# Minibinder variants against CutA

The target was the bacterial divalent-cation tolerance protein CutA.

Target sequence: MKNSFVTVFCTVPDAKTGRKIAKALVKSRLAACVNIISGINSIYIWDGKLCDDAENLLVIKTRGSLFGELAEKIKQNHPYATPEIICLPIINGNKEYLKWLAHNT

Starting binder sequence: NSGLSDEQQSAMLQRQIDALEEQQAAKFAVLEKQLAEAEGRGDKAGAAYVKEQLRQVRRYYFRLIITLRRRQKAVQERMDRAAGIKPKRR

The predicted pose of the binder on its target:
Amino acid sequence: MKNSFVTVFCTVPDAKTGRKIAKALVKSRLAACVNIISGINSIYIWDGKLCDDAENLLVIKTRGSLFGELAEKIKQNHPYATPEIICLPIINGNKEYLKWLAHNT
Amino acid sequence: NSGLSDEQQSAMLQRQIDALEEQQAAKFAVLEKQLAEAEGRGDKAGAAYVKEQLRQVRRYYFRLIITLRRRQKAVQERMDRAAGIKPKRR
């Protein structure tokens, strides 16, 4: 993972929080790009109750080697006690896009 | 023993964090300008040098700020417990 690129998913409660986190990550070059998807519903059990929350999803493109710092930066700006921050490898991508990703991280 | 309330400690920590973030932003502004200039003249070695400086500045401020943020979070959790506020889920 250290020399690879990853997509990181992070759920946030609203667009304001999502934009705050996204800007912090891009300005520090911890991420090359963050997409913000509104209108998601999160269904889960918490404290014995079935929850159905409207949230936003961040789709973050970065280097695998930056995940630790990125996750800590997200936690610093995230209102949840246990925020969802998960990472998937980018197995393939067009060469020019991946070069741009590397350049901006 | 600071003699400060939890609210005062939280505010002081936030001011310290803001100051460090401002310093980092100022250093980034200078380095980003230098990077743009090196790239504009085709100076690949110069651009690589400036990018490494950006990474070093990022790591330096990250380490300082994370310590303060951890303390700030601990203060906030103490205040929440005193007010009977439960932690937000996930």

All structures and effects on binding were computed, not measured.

## 1. R69D and R90I

With R69D and R90I in place, predicted binding was far stronger than for the starting design, and this candidate became the parent. In the binder's second helix, Asp69 lay against target Gln76, as the arginine had. In the tail, Ile90 gave up salt bridges to target Glu55 and Glu84 and packed against Tyr44 and Tyr80. Reversing the charge at position 69 may have suited the target's nearby Lys73, but neither edit was tested alone.

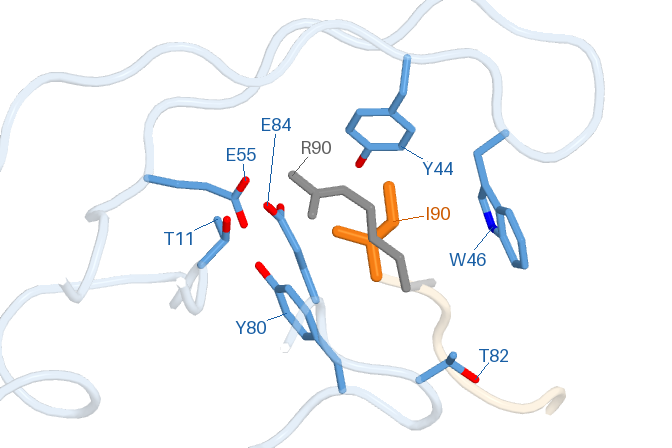
R90I near target Tyr44, Glu55, Tyr80 and Glu84, with the old side chain gray, the new one orange and target residues blue. Dashes in these pictures mark polar contacts in a single prediction; the text follows the consensus of the predictions, so the two can differ.

## 2. F62N and I90M

Predicted affinity for the F62N and I90M candidate stayed about the same, so the parent was kept. In the second helix, Phe62 had rested on target Glu69 and Glu72, whereas Asn62 hydrogen-bonded to the backbone of target Ser28. Met90 traded the target's two tyrosines for Trp46 and Thr82. New contacts may have offset those lost.

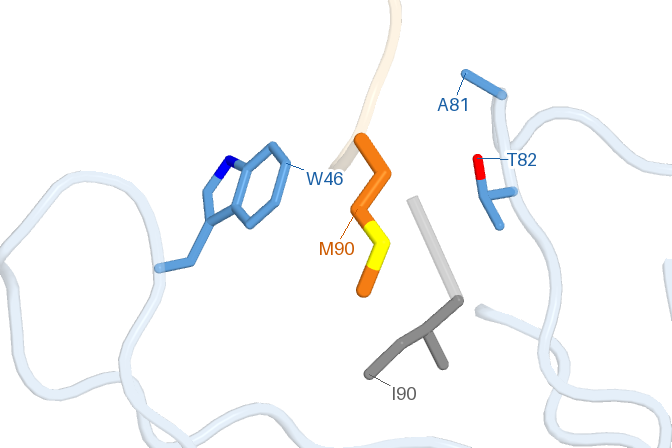
I90M near target Trp46 and Thr82, with the parent overlaid on the new pose.

## 3. F28L and I65H

Once F28L and I65H were made, the binder was expected to grip far more loosely than the parent, and it could not be placed reliably. Phe28, in the first helix, had covered target Ser28 and Arg29, while Ile65, in the second, only grazed Gln76. Losing the broad aromatic ring is a plausible cause, though the histidine may have contributed.

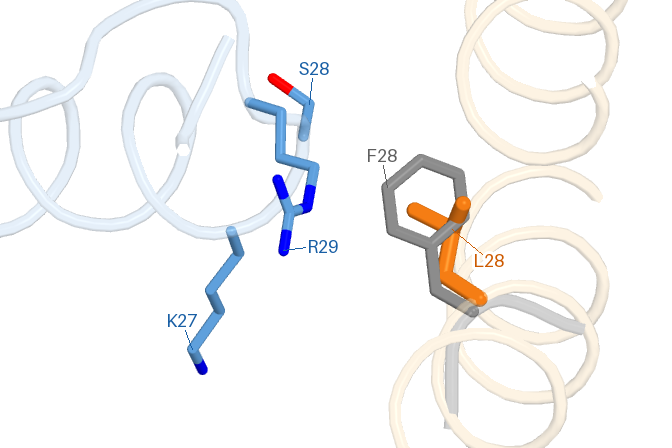
F28L overlaid on the parent's pose, near target Lys27, Ser28 and Arg29.

## 4. R58L and I66N

For R58L and I66N, the computed verdict was a large loss, with no dependable pose. In the parent's second helix, Arg58 had hydrogen-bonded to the backbone of target Ser28 and Arg29 and leaned on Leu30 and Leu66, while Ile66 met target Glu72. Leucine's side chain cannot form those bonds, and asparagine offers less nonpolar surface than isoleucine, so either edit could have hurt.

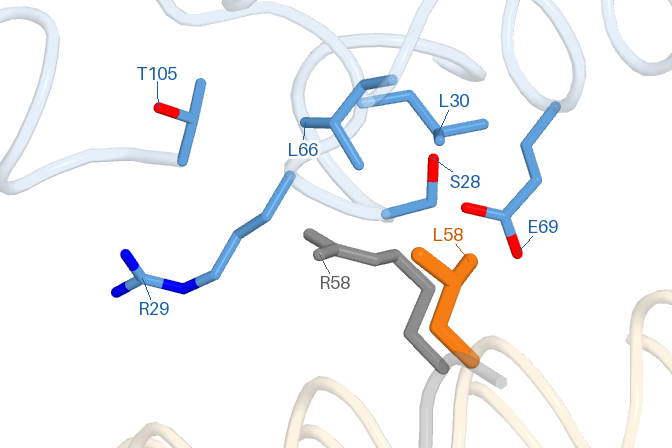
R58L among target Ser28, Arg29, Leu30 and Leu66.

## 5. E21H and R55N

With E21H and R55N, modelled binding was stronger, making this candidate the parent. In the first helix, Glu21's salt bridge to target Lys73 and hydrogen bond to Gln76 gave way to glancing histidine contacts. In the second, Asn55 made no steady contact but removed a positive charge from beside target Arg63, possibly easing repulsion. Binder Arg58 also exchanged its backbone hydrogen bonds for a salt bridge with target Glu69.

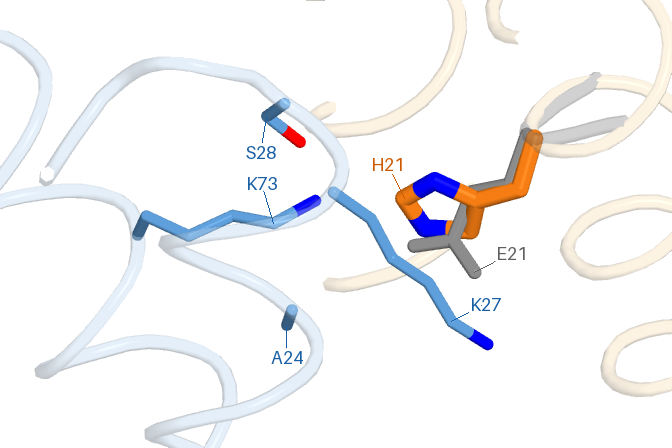
E21H near target Ala24, Lys27, Ser28 and Lys73, with the previous parent overlaid on the new pose.

## 6. F62K and I90F

Predicted affinity for the F62K and I90F candidate fell sharply, and its placement was uncertain. Phe62 had spanned target Leu30, Glu69 and Glu72, and Ile90 had touched target Tyr44 and Trp46. Lysine might seem a match for two glutamates, but this patch may favor a flat ring over a charge. The bulkier Phe90 could also have been responsible.

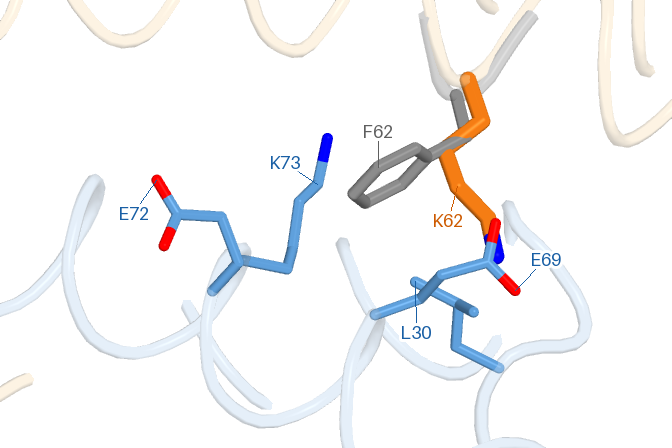
F62K overlaid on the parent's pose, near target Leu30, Glu69 and Glu72.

## 7. F62W and I66V

After F62W and I66V, the predicted grip was looser than the parent's. Trp62 kept the phenylalanine's partners and added a hydrogen bond to the backbone of target Glu69. Ile66 had reached target Glu72, Lys73 and Gln76, but the shorter valine met only Glu72. That lost packing may have outweighed the new bond.

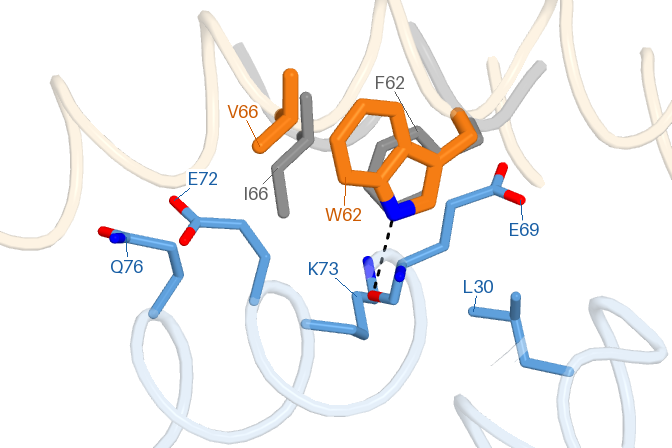
F62W and I66V beside target Leu30, Glu69, Glu72, Lys73 and Gln76.

## 8. F62Y and R89E

F62Y with R89E registered as a large predicted loss, without a trustworthy pose. Tyrosine added a hydroxyl to the ring beside target Leu30, Glu69 and Glu72. In the tail, Arg89 had lain on target Trp46 and paired backbones with Thr82. An aromatic face generally suits arginine better than glutamate, which may explain part of the drop.

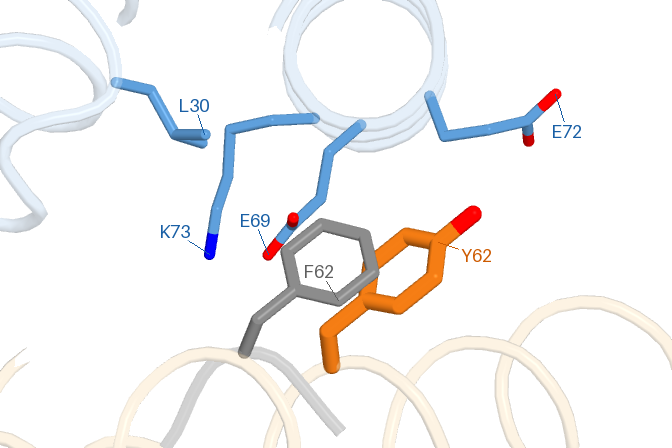
F62Y beside target Leu30, Glu69 and Glu72.

## 9. R59W and I66L

With R59W and I66L in place, computed binding was weaker than the parent's. Trp59, in the second helix, settled against target Glu69, which the arginine had only brushed. Leu66 kept target Glu72 but lost Lys73 and Gln76, and binder Asp69 lost its bonds to target Lys73 and Asn77. Since leucine matches isoleucine in size, shape may matter here.

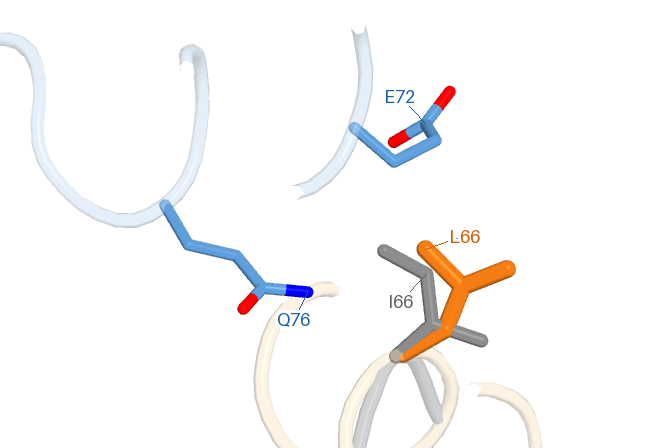
I66L near target Glu72 and Gln76, with the parent overlaid on the new pose.

## 10. R58L and I65L

Predicted affinity for the R58L and I65L candidate dropped steeply, and no reliable complex emerged. Leucine could not replace Arg58's salt bridge to target Glu69. Ile65 had scarcely reached target Lys73, which points to position 58 as the likelier cause.

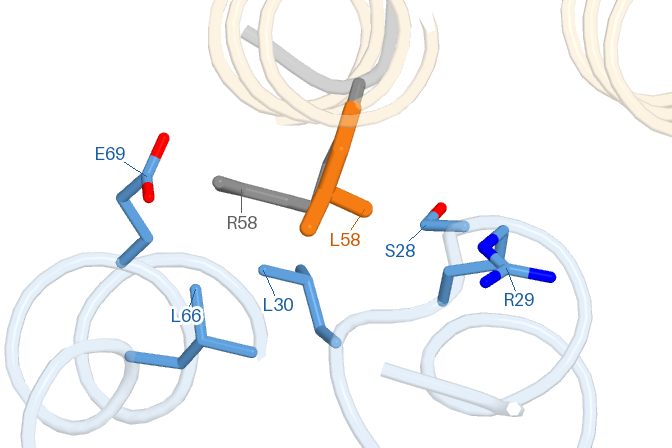
R58L overlaid on the parent's pose, near target Arg29, Leu66 and Glu69.

## 11. L35H and R58M

Once L35H and R58M were made, the expected grip was far looser, with the pose unresolved. Leu35, in the first helix, had rested against target His103. Methionine preserved much of Arg58's length but none of its charge, suggesting that reach alone was insufficient, although His35 could share the blame.

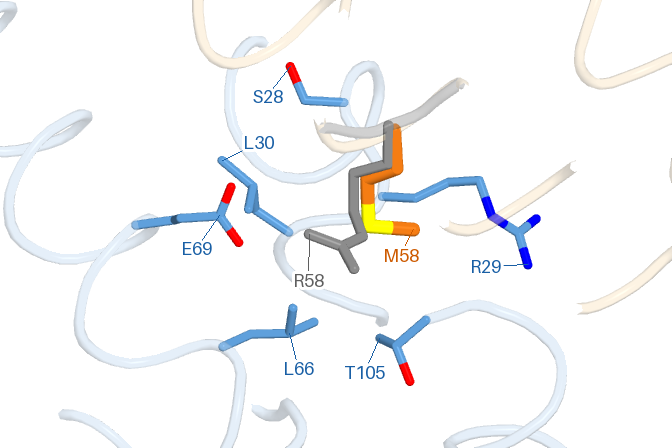
R58M overlaid on the parent's pose, near target Arg29, Leu66 and Glu69.

## 12. L35M and K73I

The computed verdict on L35M and K73I was a loss. Met35 maintained the contact with target His103. The binder's Lys73, in the second helix, had hydrogen-bonded to the backbone of target Lys75 and lain along Gln76. Isoleucine, shorter and lacking the amine, only skimmed them, which may account for the decline.

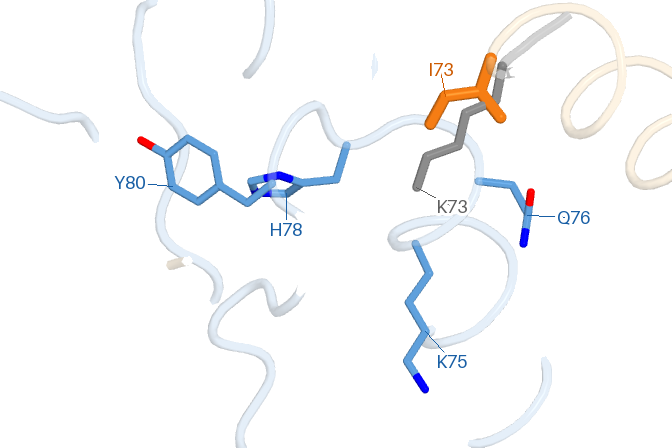
K73I beside target Lys75, Gln76 and His78.

## 13. R58T and K88M

With R58T and K88M, predicted binding was far weaker than the parent's, and no pose was convincing. Both edits removed a positive charge: Arg58 had paired with target Glu69, and Lys88, in the tail, with target Asp53 and Glu55. Either loss could have mattered.

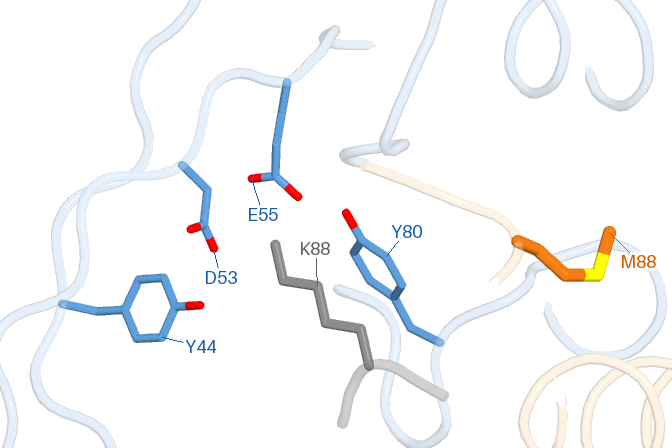
K88M overlaid on the parent's pose, near target Asp53, Glu55 and Tyr80.

## 14. F62L and D69V

Modelled affinity for the F62L and D69V candidate went far down. Leu62 still met target Glu69 and Glu72 and gained contacts with Lys73 and Gln76, but lost Leu30. Val69 sat against target Gln76, without the aspartate's salt bridge to Lys73 or hydrogen bond to Asn77. The new contacts apparently did not compensate.

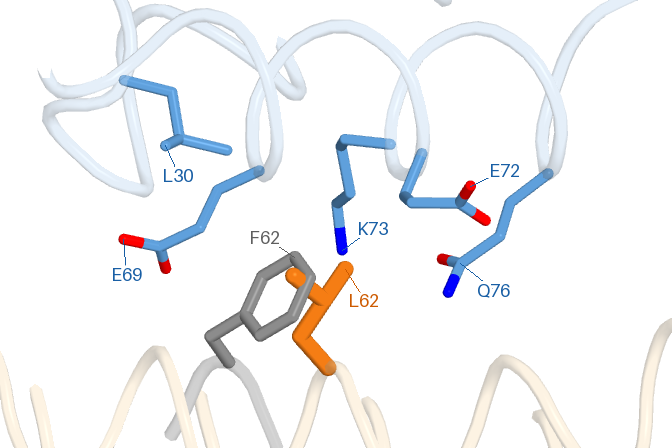
F62L among target Leu30, Glu69, Glu72, Lys73 and Gln76.

## 15. I66N and K88V

After I66N and K88V, the binder was predicted to hold more loosely than the parent. Polar Asn66 made only faint contact with target Glu72 and Gln76. Val88 stayed against target Tyr80 but lost the salt bridges to Asp53 and Glu55, and the tail's backbone bonds to target Ala81 and Thr82 disappeared. Both sites plausibly contributed.

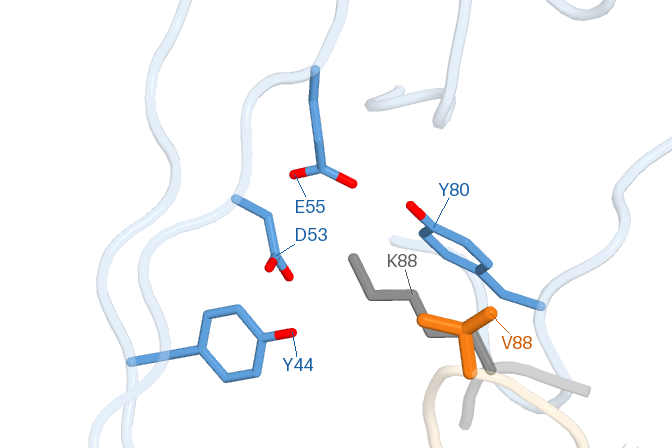
K88V beside target Asp53, Glu55 and Tyr80.

## 16. Q24F and R89E

Q24F with R89E came out as a large predicted loss, with no settled placement. Gln24, in the first helix, had hardly touched target Lys27 and Ser28. Glu89 replaced the arginine on target Trp46 and added negative charge to a tail that bound near acidic residues. Both candidates carrying R89E fared badly, implicating it without isolating it.

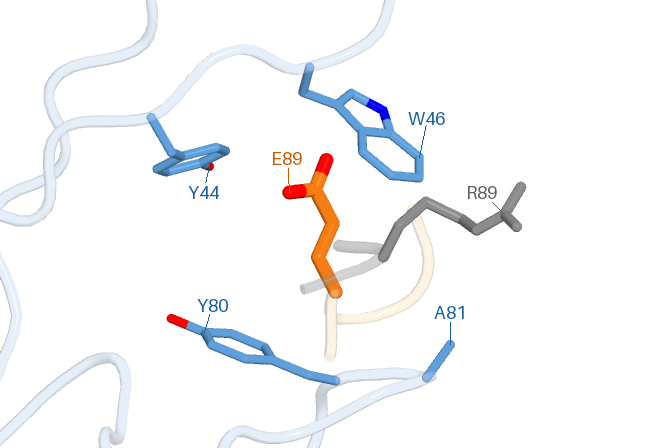
R89E overlaid on the parent's pose, near target Tyr44, Trp46 and Tyr80.

## 17. E32D and I90R

With E32D and I90R in place, predicted binding was stronger than the parent's, and both edits were kept. Asp32, in the first helix, preserved the salt bridge to target Arg29. Arg90 retained isoleucine's packing against target Tyr44 and Trp46 and restored the starting salt bridges to Glu55 and Glu84. Those bridges are the likelier source of the gain, which also suggests that R69D drove the first candidate's improvement.

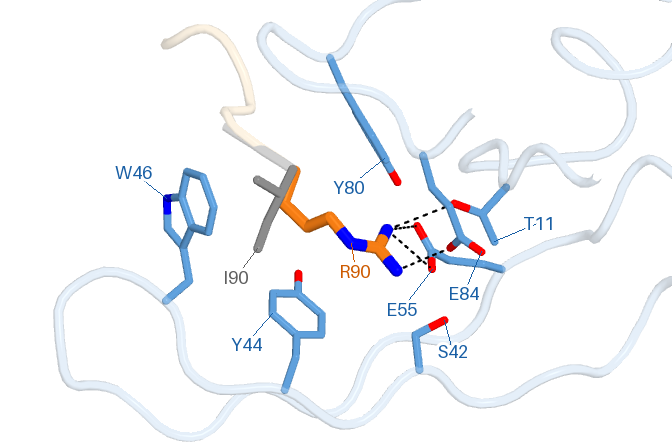
I90R among target Tyr44, Trp46, Glu55 and Glu84.

## Final design and what the predictions favor

Candidate 17 ranked best, far above the start in predicted binding, and differed from it by E21H, E32D, R55N and R69D.

Final binder sequence: NSGLSDEQQSAMLQRQIDALHEQQAAKFAVLDKQLAEAEGRGDKAGAAYVKEQLNQVRRYYFRLIITLDRRQKAVQERMDRAAGIKPKRR

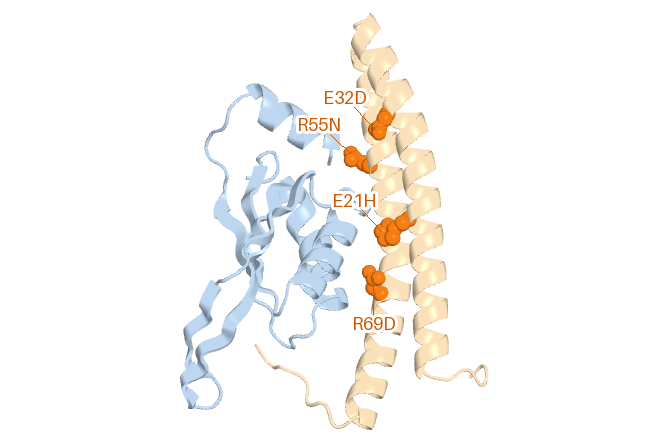
The final complex, with the target pale blue, the binder pale orange and side chains that differ from the start as orange spheres.

Because edits came in pairs, preferences at single positions are inferences. On the second helix, the predictions favored complementary charges: Arg58 for target Glu69, Asp69 for target Lys73, and a neutral residue at position 55. They also favored Phe62 over target Leu30, Ile66 across target Glu72, Lys73 and Gln76, and a binder Lys73 able to reach the target's backbone. On the first helix, aromatic Phe28 and acidic Asp32 engaged target Arg29. In the tail, long, positive side chains at positions 88 to 90 suited the target's Tyr44, Trp46, Tyr80 and neighboring acids.

The predictions argued against removing the charge at binder positions 58, 69, 73 or 88, making 89 acidic, or replacing Ile66. No candidate that replaced Phe62 improved on its parent, and only the one carrying asparagine held level.